Binding MmcQ/YjbR with a nanobody

The target is an MmcQ/YjbR family DNA-binding protein, possibly a single domain of it. The site is a mostly helical surface where acidic side chains surround a small hydrophobic patch.

Target sequence: MATEDDVRRICLSMPGVTERPSWGQPAWFAKTLMARMWEEGVGTVKTEEREALAAMRPDTFFWTPHHEQSPKLMLIRLDNIDVDELDELLQESYRIAGGRAG

Starting nanobody: QVQLVESGGGVVQPGRSLRLSCAASGFTLSKYGVGWYRQAPGKQRELVASIRRIIGLANYADSVKGRFTISRDNSKNTMYLQMNSLKPEDTAVYYCATSTYPPRTESDYDHWGQGTQVTVSS

Modelled complex:
């Protein structure tokens, strides 16, 4: 089970990531947005595998009609994911958002 | 010394099967996401199949779904690509690779093999 604090800790551990508000919620940026809180207990990441992840675990991974024009953006119910799984997804999101691998 | 070595490539007729192997040495394969990539002459390298390290989701290029299967045997520190129903369009150099997505530090863990040729022709 993961929390907003886990999202913050993992994101800020990555080179060049900054935190600033986006629409009144915490958000984290590499070159572009990599994660943000959408609502309490629900965060966003970027992934190349949104459809497959949602099909595998639909109670955890999803998107809304608002996100139809952003096909790489996926929502995560943090209560339903382990910190190790969240870390894997945030590393992918960092890369998609223009982060530098070491 | 960290190393990935591909084997199992060759020349086969359409409709036949090949099994590629990729042996890792100098590191523990199960600690990485693993994948197979291919590059045909004059084309960009493309993902063929991959398995995530933690979540465990396997992913396949649309062109190989239902025909190719990625797997690994951690006891042999080896990953595999089973390629069934081969087509001329599958002709390429196949590379195995390991990856963690961008590390928390500046280290880069991407390892690549040297590649093995697969040729599918009559």
């Amino acid at each position: 089970m993961a929390t907003e604090d886990d999202v913050r800790r993992i994101c800020l551990s990555m080179p060049g990531v900054t935190e600033r508000p986006s629409w009144g919620q915490p958000a984290w940026f590499a070159k572009t947005l990599m994660a943000r809180m959408w609502e309490e207990g629900v965060g966003t990441v970027k992934t190349e595998e949104r459809e497959a992840l949602a099909a595998m675990r639909p109670d955890t991974f999803f998107w809304t009609p608002h996100h139809e024009q952003s096909p790489k953006l996926m929502l995560i119910r943090l209560d339903n994911i382990d910190v190790d799984e969240l870390d894997e997804l945030l590393q992918e999101s960092y890369r998609i958002a223009g982060g530098r691998a070491g | 010394q960290v190393q990935l070595v591909e084997s199992g490539g060759g020349v086969v007729q359409p409709g036949r099967s090949l099994r590629l192997s990729c042996a890792a040495s100098g590191f523990t394969l199960s600690k990485y996401g693993v994948g197979w990539y291919r590059q045909a002459p004059g084309k960009q390298r493309e993902l063929v199949a991959s398995i995530r390290r933690i979540i465990g989701l396997a992913n396949y290029a649309d062109s190989v779904k239902g025909r190719f299967t990625i797997s690994r045997d951690n006891s042999k520190n080896t990953m595999y690509l089973q390629m069934n129903s081969l087509k001329p369009e599958d002709t390429a150099v196949y590379y195995c690779a390991t990856s963690t997505y961008p590390p928390r530090t500046e280290s880069d863990y991407d390892h690549w093999g040297q590649g093995t040729q697969v040729t599918v022709s009559s």

Every structure and binding outcome here comes from computation, not experiment. Numbering is sequential along each chain and follows no antibody scheme. Residues belong to the binder unless marked as the target's. Each design is built on and compared with the baseline, the best design so far.

Q: Ile55, in the CDR2 loop, lies against target Leu53, Met56, Glu85, Glu88 and Leu89, with a backbone hydrogen bond to that Glu88. Is binding weaker or stronger with isoleucine 55 to tryptophan?

A: Far weaker, by prediction, and no reliable bound structure emerges. The bulky indole probably cannot fit where isoleucine sits.

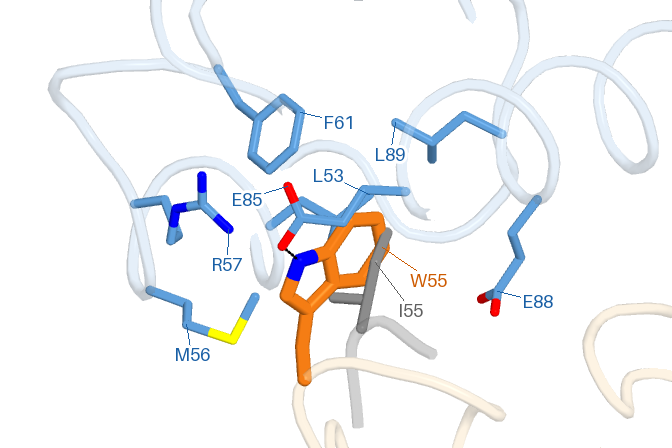
Isoleucine 55 to tryptophan, with the old side chain gray, the new one orange, and target residues including Leu53, Met56 and Leu89 blue. Here and below, any dashes link polar atoms that lie close in one sampled model; a bond that most other predictions lack is treated as absent in the text.

Q: In CDR2, Arg52 forms salt bridges with target Glu49, Glu88 and Glu92, while Leu57 covers target Glu49, Ala52, Leu53 and Met56. Do arginine 52 to glycine and leucine 57 to valine raise affinity?

A: No, predicted affinity falls sharply, and the binder cannot be placed with confidence. Glycine removes the charge and valine shortens a hydrophobic contact, so either could be responsible.

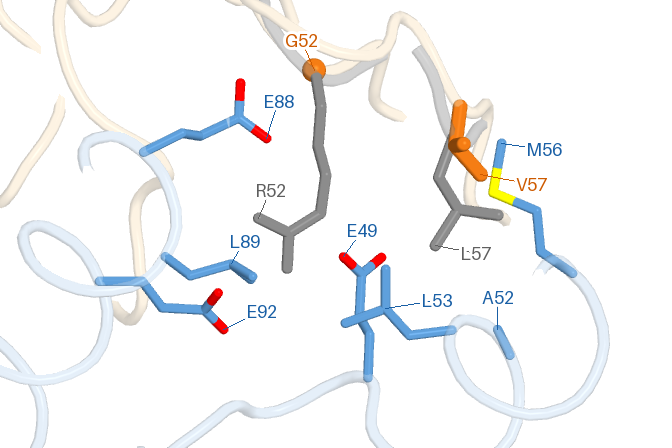
Arginine 52 to glycine and leucine 57 to valine, overlaid on the earlier pose near target Glu49, Leu53, Met56, Glu88 and Glu92.

Q: Ser107, in CDR3, has no steady contact with the target. Is serine 107 to asparagine likely to make the binder stickier?

A: No, modelled binding is about the same, so serine stays. Asparagine finds no partner either, and a new salt bridge from Asp108 to target Arg95 brings no evident benefit.

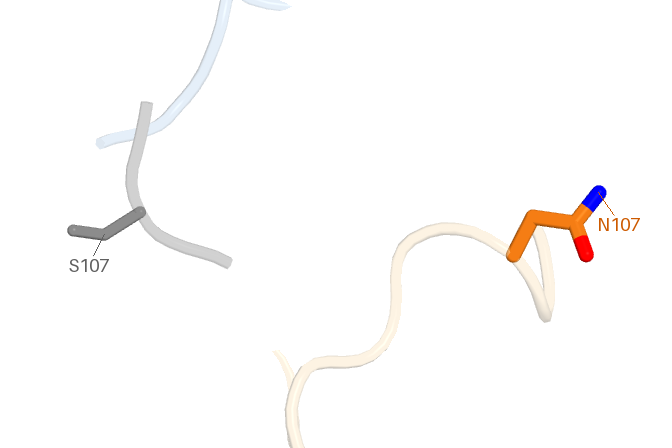
Serine 107 to asparagine, with the old binder overlaid on the new pose and no target residue close enough to draw.

Q: In CDR3, Pro102 rests on target Gln91 and Thr105 makes no lasting contact. Do proline 102 to valine and threonine 105 to glutamine help, hurt or do neither?

A: They help predicted binding, and both enter the baseline. Val102 meets target Glu88 and Glu92, Gln105 stays free, and Asp108 pairs with target Arg95. Removing proline's rigid ring may let the loop settle better, although this design does not separate the two substitutions.

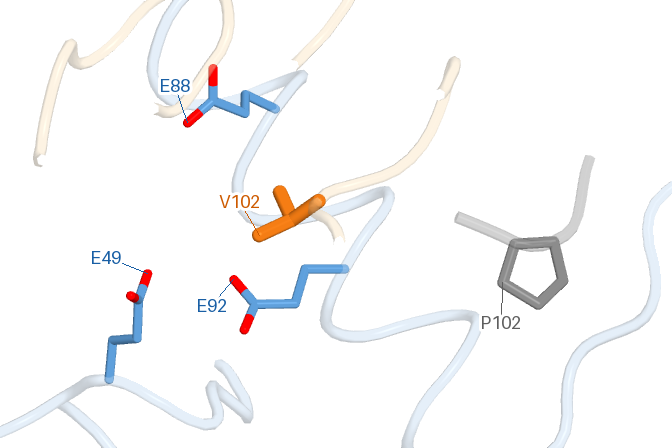
Proline 102 to valine near target Glu49, Glu88 and Glu92, with the old binder overlaid on the new pose.

Q: Ile55 sits on the target's hydrophobic patch, and Asp108 now pairs with target Arg95. Does a design with isoleucine 55 to threonine and aspartate 108 to arginine outperform the baseline?

A: No, it is predicted to bind far worse, with no convincing pose. Threonine offers less nonpolar surface, and arginine would face another positive charge. Either or both may explain the loss.

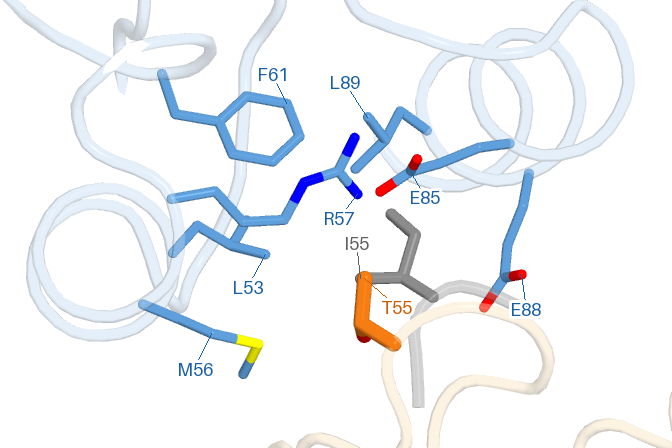
Isoleucine 55 to threonine among target residues including Leu53, Met56 and Leu89.

Q: Leu57 spans target Glu49, Ala52, Leu53 and Met56, and Asp108 bridges to target Arg95. Is binding weaker or stronger with leucine 57 to isoleucine and aspartate 108 to tyrosine?

A: Weaker, as computed. Ile57 reaches only target Leu53 and Met56, and Tyr108 leans on target Arg95 without a salt bridge. Asn59 gains packing and a hydrogen bond with target Glu49, apparently too little to compensate.

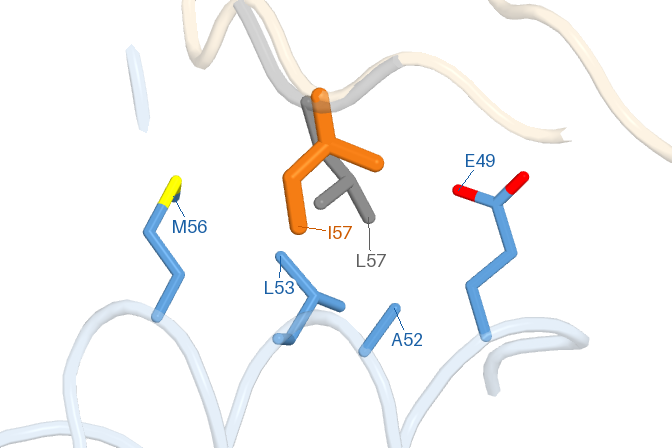
Leucine 57 to isoleucine beside target Glu49, Ala52, Leu53 and Met56.

Q: Leu57 has the same baseline contacts, while Arg104 in CDR3 lies along target Glu48 and Glu49, forming a salt bridge with the latter. Do leucine 57 to phenylalanine and arginine 104 to serine bring a gain in affinity?

A: No, they reduce predicted affinity. Phe57 keeps the hydrophobic contacts but loses target Glu49, Ser104 only grazes target Glu48, and Asp108 adds packing against target Arg95. The ring may fit less well than leucine, though serine could share the blame.

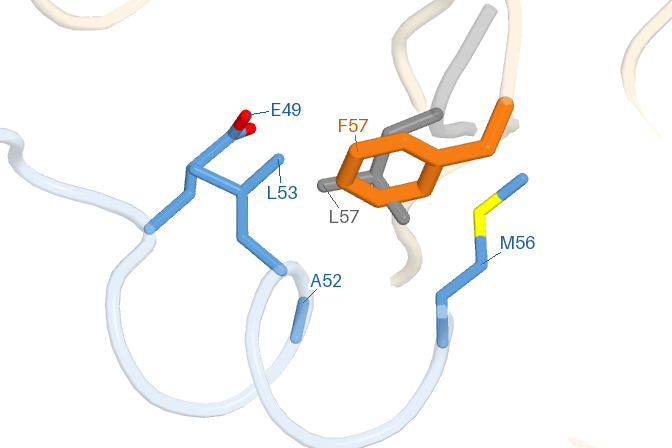
Leucine 57 to phenylalanine beside target Glu49, Ala52, Leu53 and Met56.

Q: Tyr101 in CDR3 rests against target Arg95, and Arg104 against target Glu48 and Glu49. Are tyrosine 101 to phenylalanine and arginine 104 to asparagine likely to make the binder stickier?

A: No, expected binding is essentially unchanged, and the baseline stands. Phe101 shifts to target Gln91, and Asn104 just brushes target Glu48. Neither the tyrosine hydroxyl nor this arginine's salt bridge seems essential.

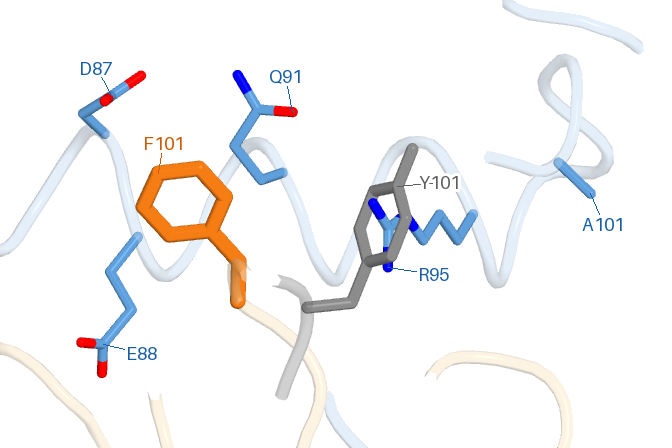
Tyrosine 101 to phenylalanine near target residues including Gln91 and Arg95.

Q: Arg104 touches target Glu48 and pairs with target Glu49. Taken alone, does arginine 104 to histidine help, hurt or do neither?

A: It is predicted to be neutral and is not kept. His104 touches both glutamates without a salt bridge, again suggesting that charge matters little here.

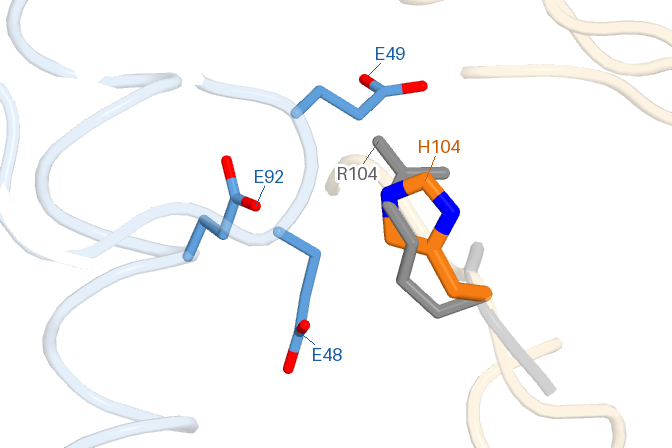
Arginine 104 to histidine near target Glu48, Glu49 and Glu92.

Q: Arg52 bridges target Glu49, Glu88 and Glu92 and hydrogen bonds to target Thr47, while Gly56 in CDR2 lightly touches target Met56. Do arginine 52 to lysine and glycine 56 to isoleucine beat the baseline?

A: No, modelled binding is far poorer, and no dependable complex results. Lysine keeps the charge but may be unable to engage several partners as arginine's broad guanidinium group does. Isoleucine could also crowd or strain the loop.

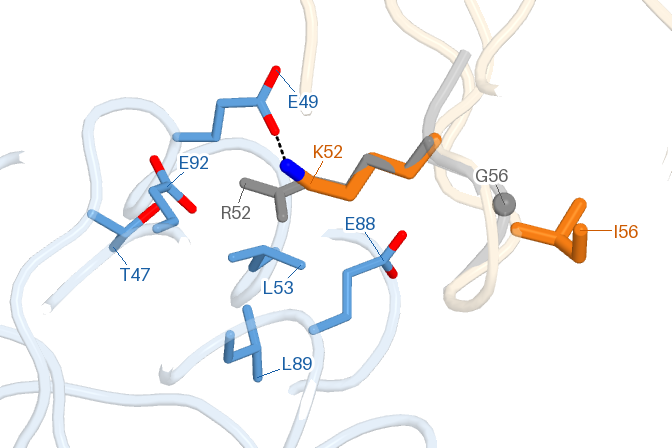
Arginine 52 to lysine and glycine 56 to isoleucine near target residues including Thr47, Glu49, Glu88 and Glu92.

Q: Ile54 in CDR2 lies on target Asp84 and Glu85, with a backbone hydrogen bond to target Glu88. Val102 touches target Glu88 and Glu92. Is binding weaker or stronger with isoleucine 54 to arginine and valine 102 to lysine?

A: Neither, by prediction, so the baseline holds. Arg54 keeps the old contacts and adds a salt bridge to target Asp82, while Lys102 has no stable partner. Arg53 picks up target Asp87 and Glu88, and Tyr101 reaches target Glu92. Gains and losses may cancel.

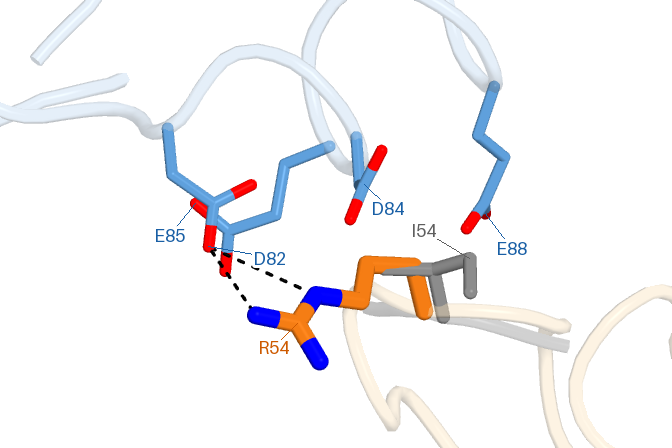
Isoleucine 54 to arginine beside target Asp82, Asp84, Glu85 and Glu88.

Q: Ile54 rests on target Asp84 and Glu85, and Arg104 on target Glu48 and Glu49. Do isoleucine 54 to leucine and arginine 104 to glycine raise affinity?

A: No, computed affinity drops. Leu54 retains the backbone bond but loses target Glu85, and Gly104 makes no steady contact. Since position 104 tolerates other replacements, leucine's shape or a loop loosened by glycine seems a likelier cause than the lost charge.

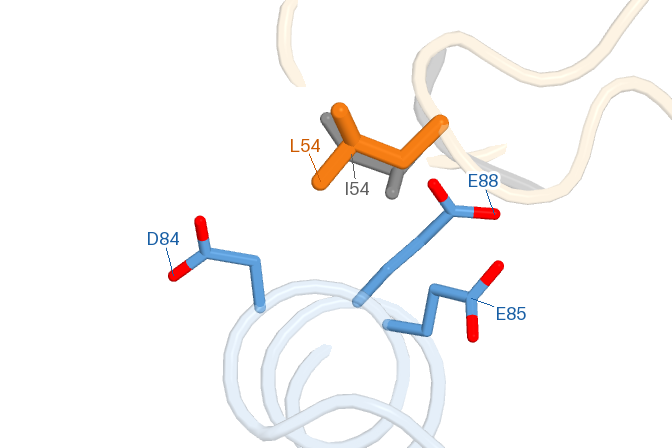
Isoleucine 54 to leucine beside target Asp84, Glu85 and Glu88.

Q: Asp108 forms a salt bridge with target Arg95. Is aspartate 108 to glutamate likely to make the binder stickier?

A: No, predicted binding stays level, and aspartate remains. Glu108 loses the bridge, while Arg53 gains one with target Asp87. The lost bridge is perhaps minor, or offset by the new one.

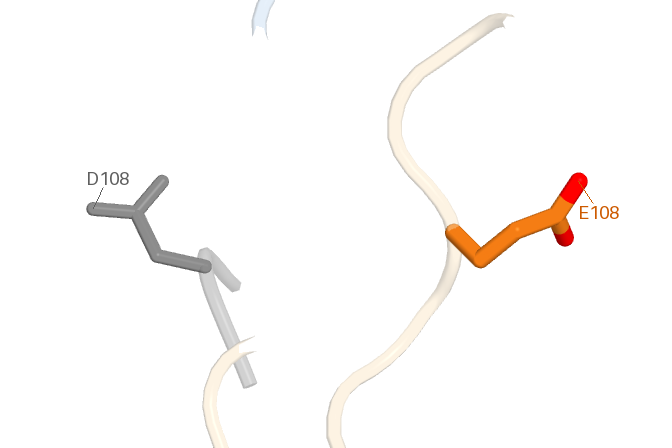
Aspartate 108 to glutamate, with the old binder overlaid on the new pose and no target residue within drawing range.

Q: Ile54 holds a branched hydrocarbon against target Asp84 and Glu85. Does isoleucine 54 to alanine help, hurt or do neither?

A: It helps modelled binding and joins the baseline. Ala54 keeps those contacts and the backbone bond, and also fits against target Glu88. Neighbouring Arg53 gains salt bridges to target Asp84 and Asp87, plus packing with target Glu88. The smaller side chain probably lets the loop nestle against the acidic helix.

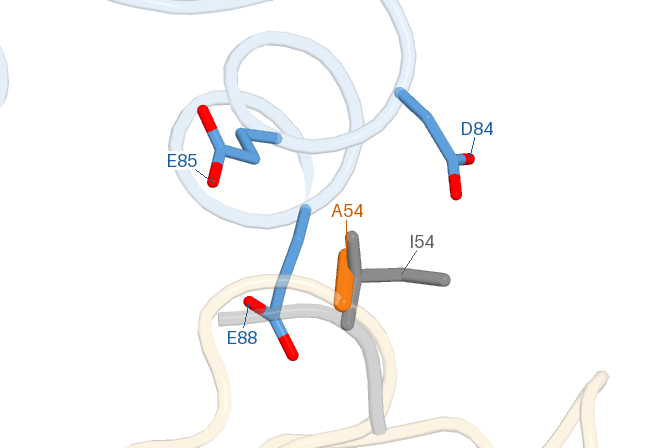
Isoleucine 54 to alanine beside target Asp84, Glu85 and Glu88.

Q: Ser99 and Thr100, in CDR3, have no regular contact with the target. Does a design with serine 99 to alanine and threonine 100 to lysine outperform the baseline?

A: Yes, it is predicted to bind better, and both substitutions are carried forward. Neither new residue engages the target. Val102 gains packing with target Glu88, as seen in earlier models, while Ile55 loses its packing there and Arg52 loses its bond to target Thr47. These contacts do not explain the improvement.

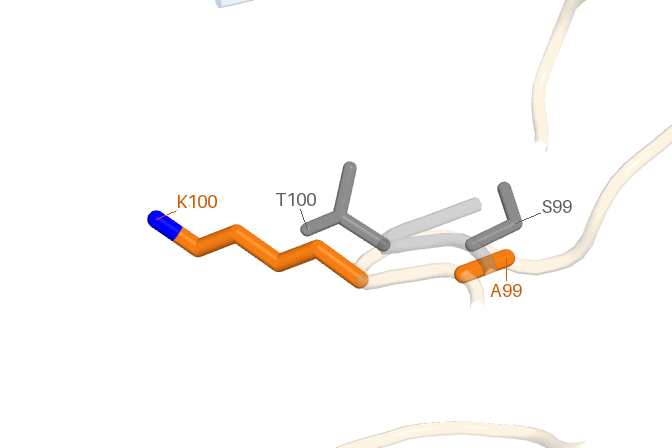
Serine 99 to alanine and threonine 100 to lysine, with no target residue near enough to draw.

Q: Val102 sits against target Glu88 and Glu92. Is binding weaker or stronger with valine 102 to proline?

A: Weaker, by prediction, so valine stays. Pro102 touches only target Glu88, Arg53 loses its packing there, and Tyr101 leaves target Arg95. Proline may restrict the loop's shape, which suggests that valine drove the earlier gain it shared with Gln105.

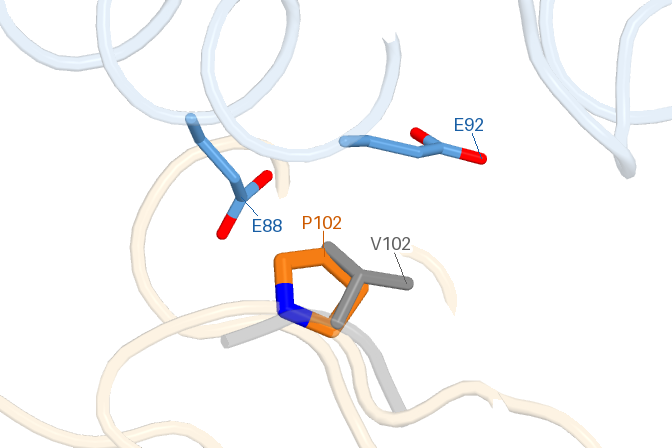
Valine 102 to proline beside target Glu88 and Glu92.

The best design overall carries isoleucine 54 to alanine, serine 99 to alanine, threonine 100 to lysine, proline 102 to valine and threonine 105 to glutamine. It is predicted to bind far better than the starting nanobody, and its interface is modelled with confidence.

Final nanobody: QVQLVESGGGVVQPGRSLRLSCAASGFTLSKYGVGWYRQAPGKQRELVASIRRAIGLANYADSVKGRFTISRDNSKNTMYLQMNSLKPEDTAVYYCATAKYVPRQESDYDHWGQGTQVTVSS

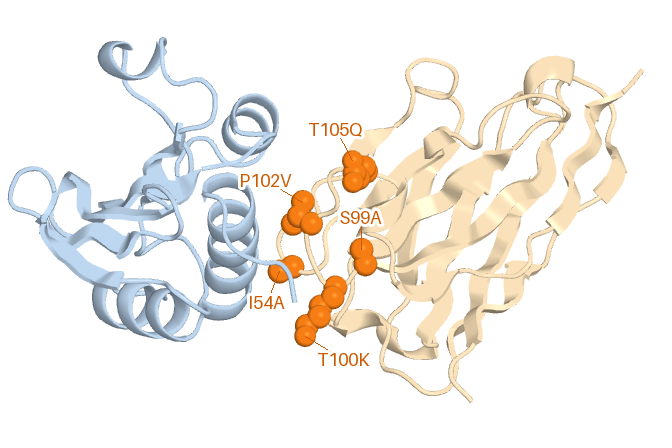
The whole final complex, with the target pale blue, the binder pale orange and side chains that differ from the start shown as orange spheres.

The predictions favor an interface carried by CDR2, with positive charges meeting the target's acidic residues and aliphatic side chains covering its hydrophobic patch. Arg52 engages target Glu49, Glu88 and Glu92, and Arg53 engages target Asp84 and Asp87. Ile55 and Leu57 together cover target Ala52, Leu53, Met56 and Leu89. A small alanine suits position 54, within a stretch that makes backbone hydrogen bonds to target Glu88.

In CDR3, the predictions favor valine over proline at 102, and Ala99 with Lys100 for reasons the contacts leave open. Tyrosine or phenylalanine serves at 101, arginine, histidine or asparagine at 104, and either acidic residue at 108. The clearest things to avoid are tryptophan at 55 and proline at 102. Replacing Arg52, Gly56 or Leu57 also looks risky, as do leucine at 54, threonine at 55, serine or glycine at 104, and arginine or tyrosine at 108, although those predicted losses all come from paired substitutions.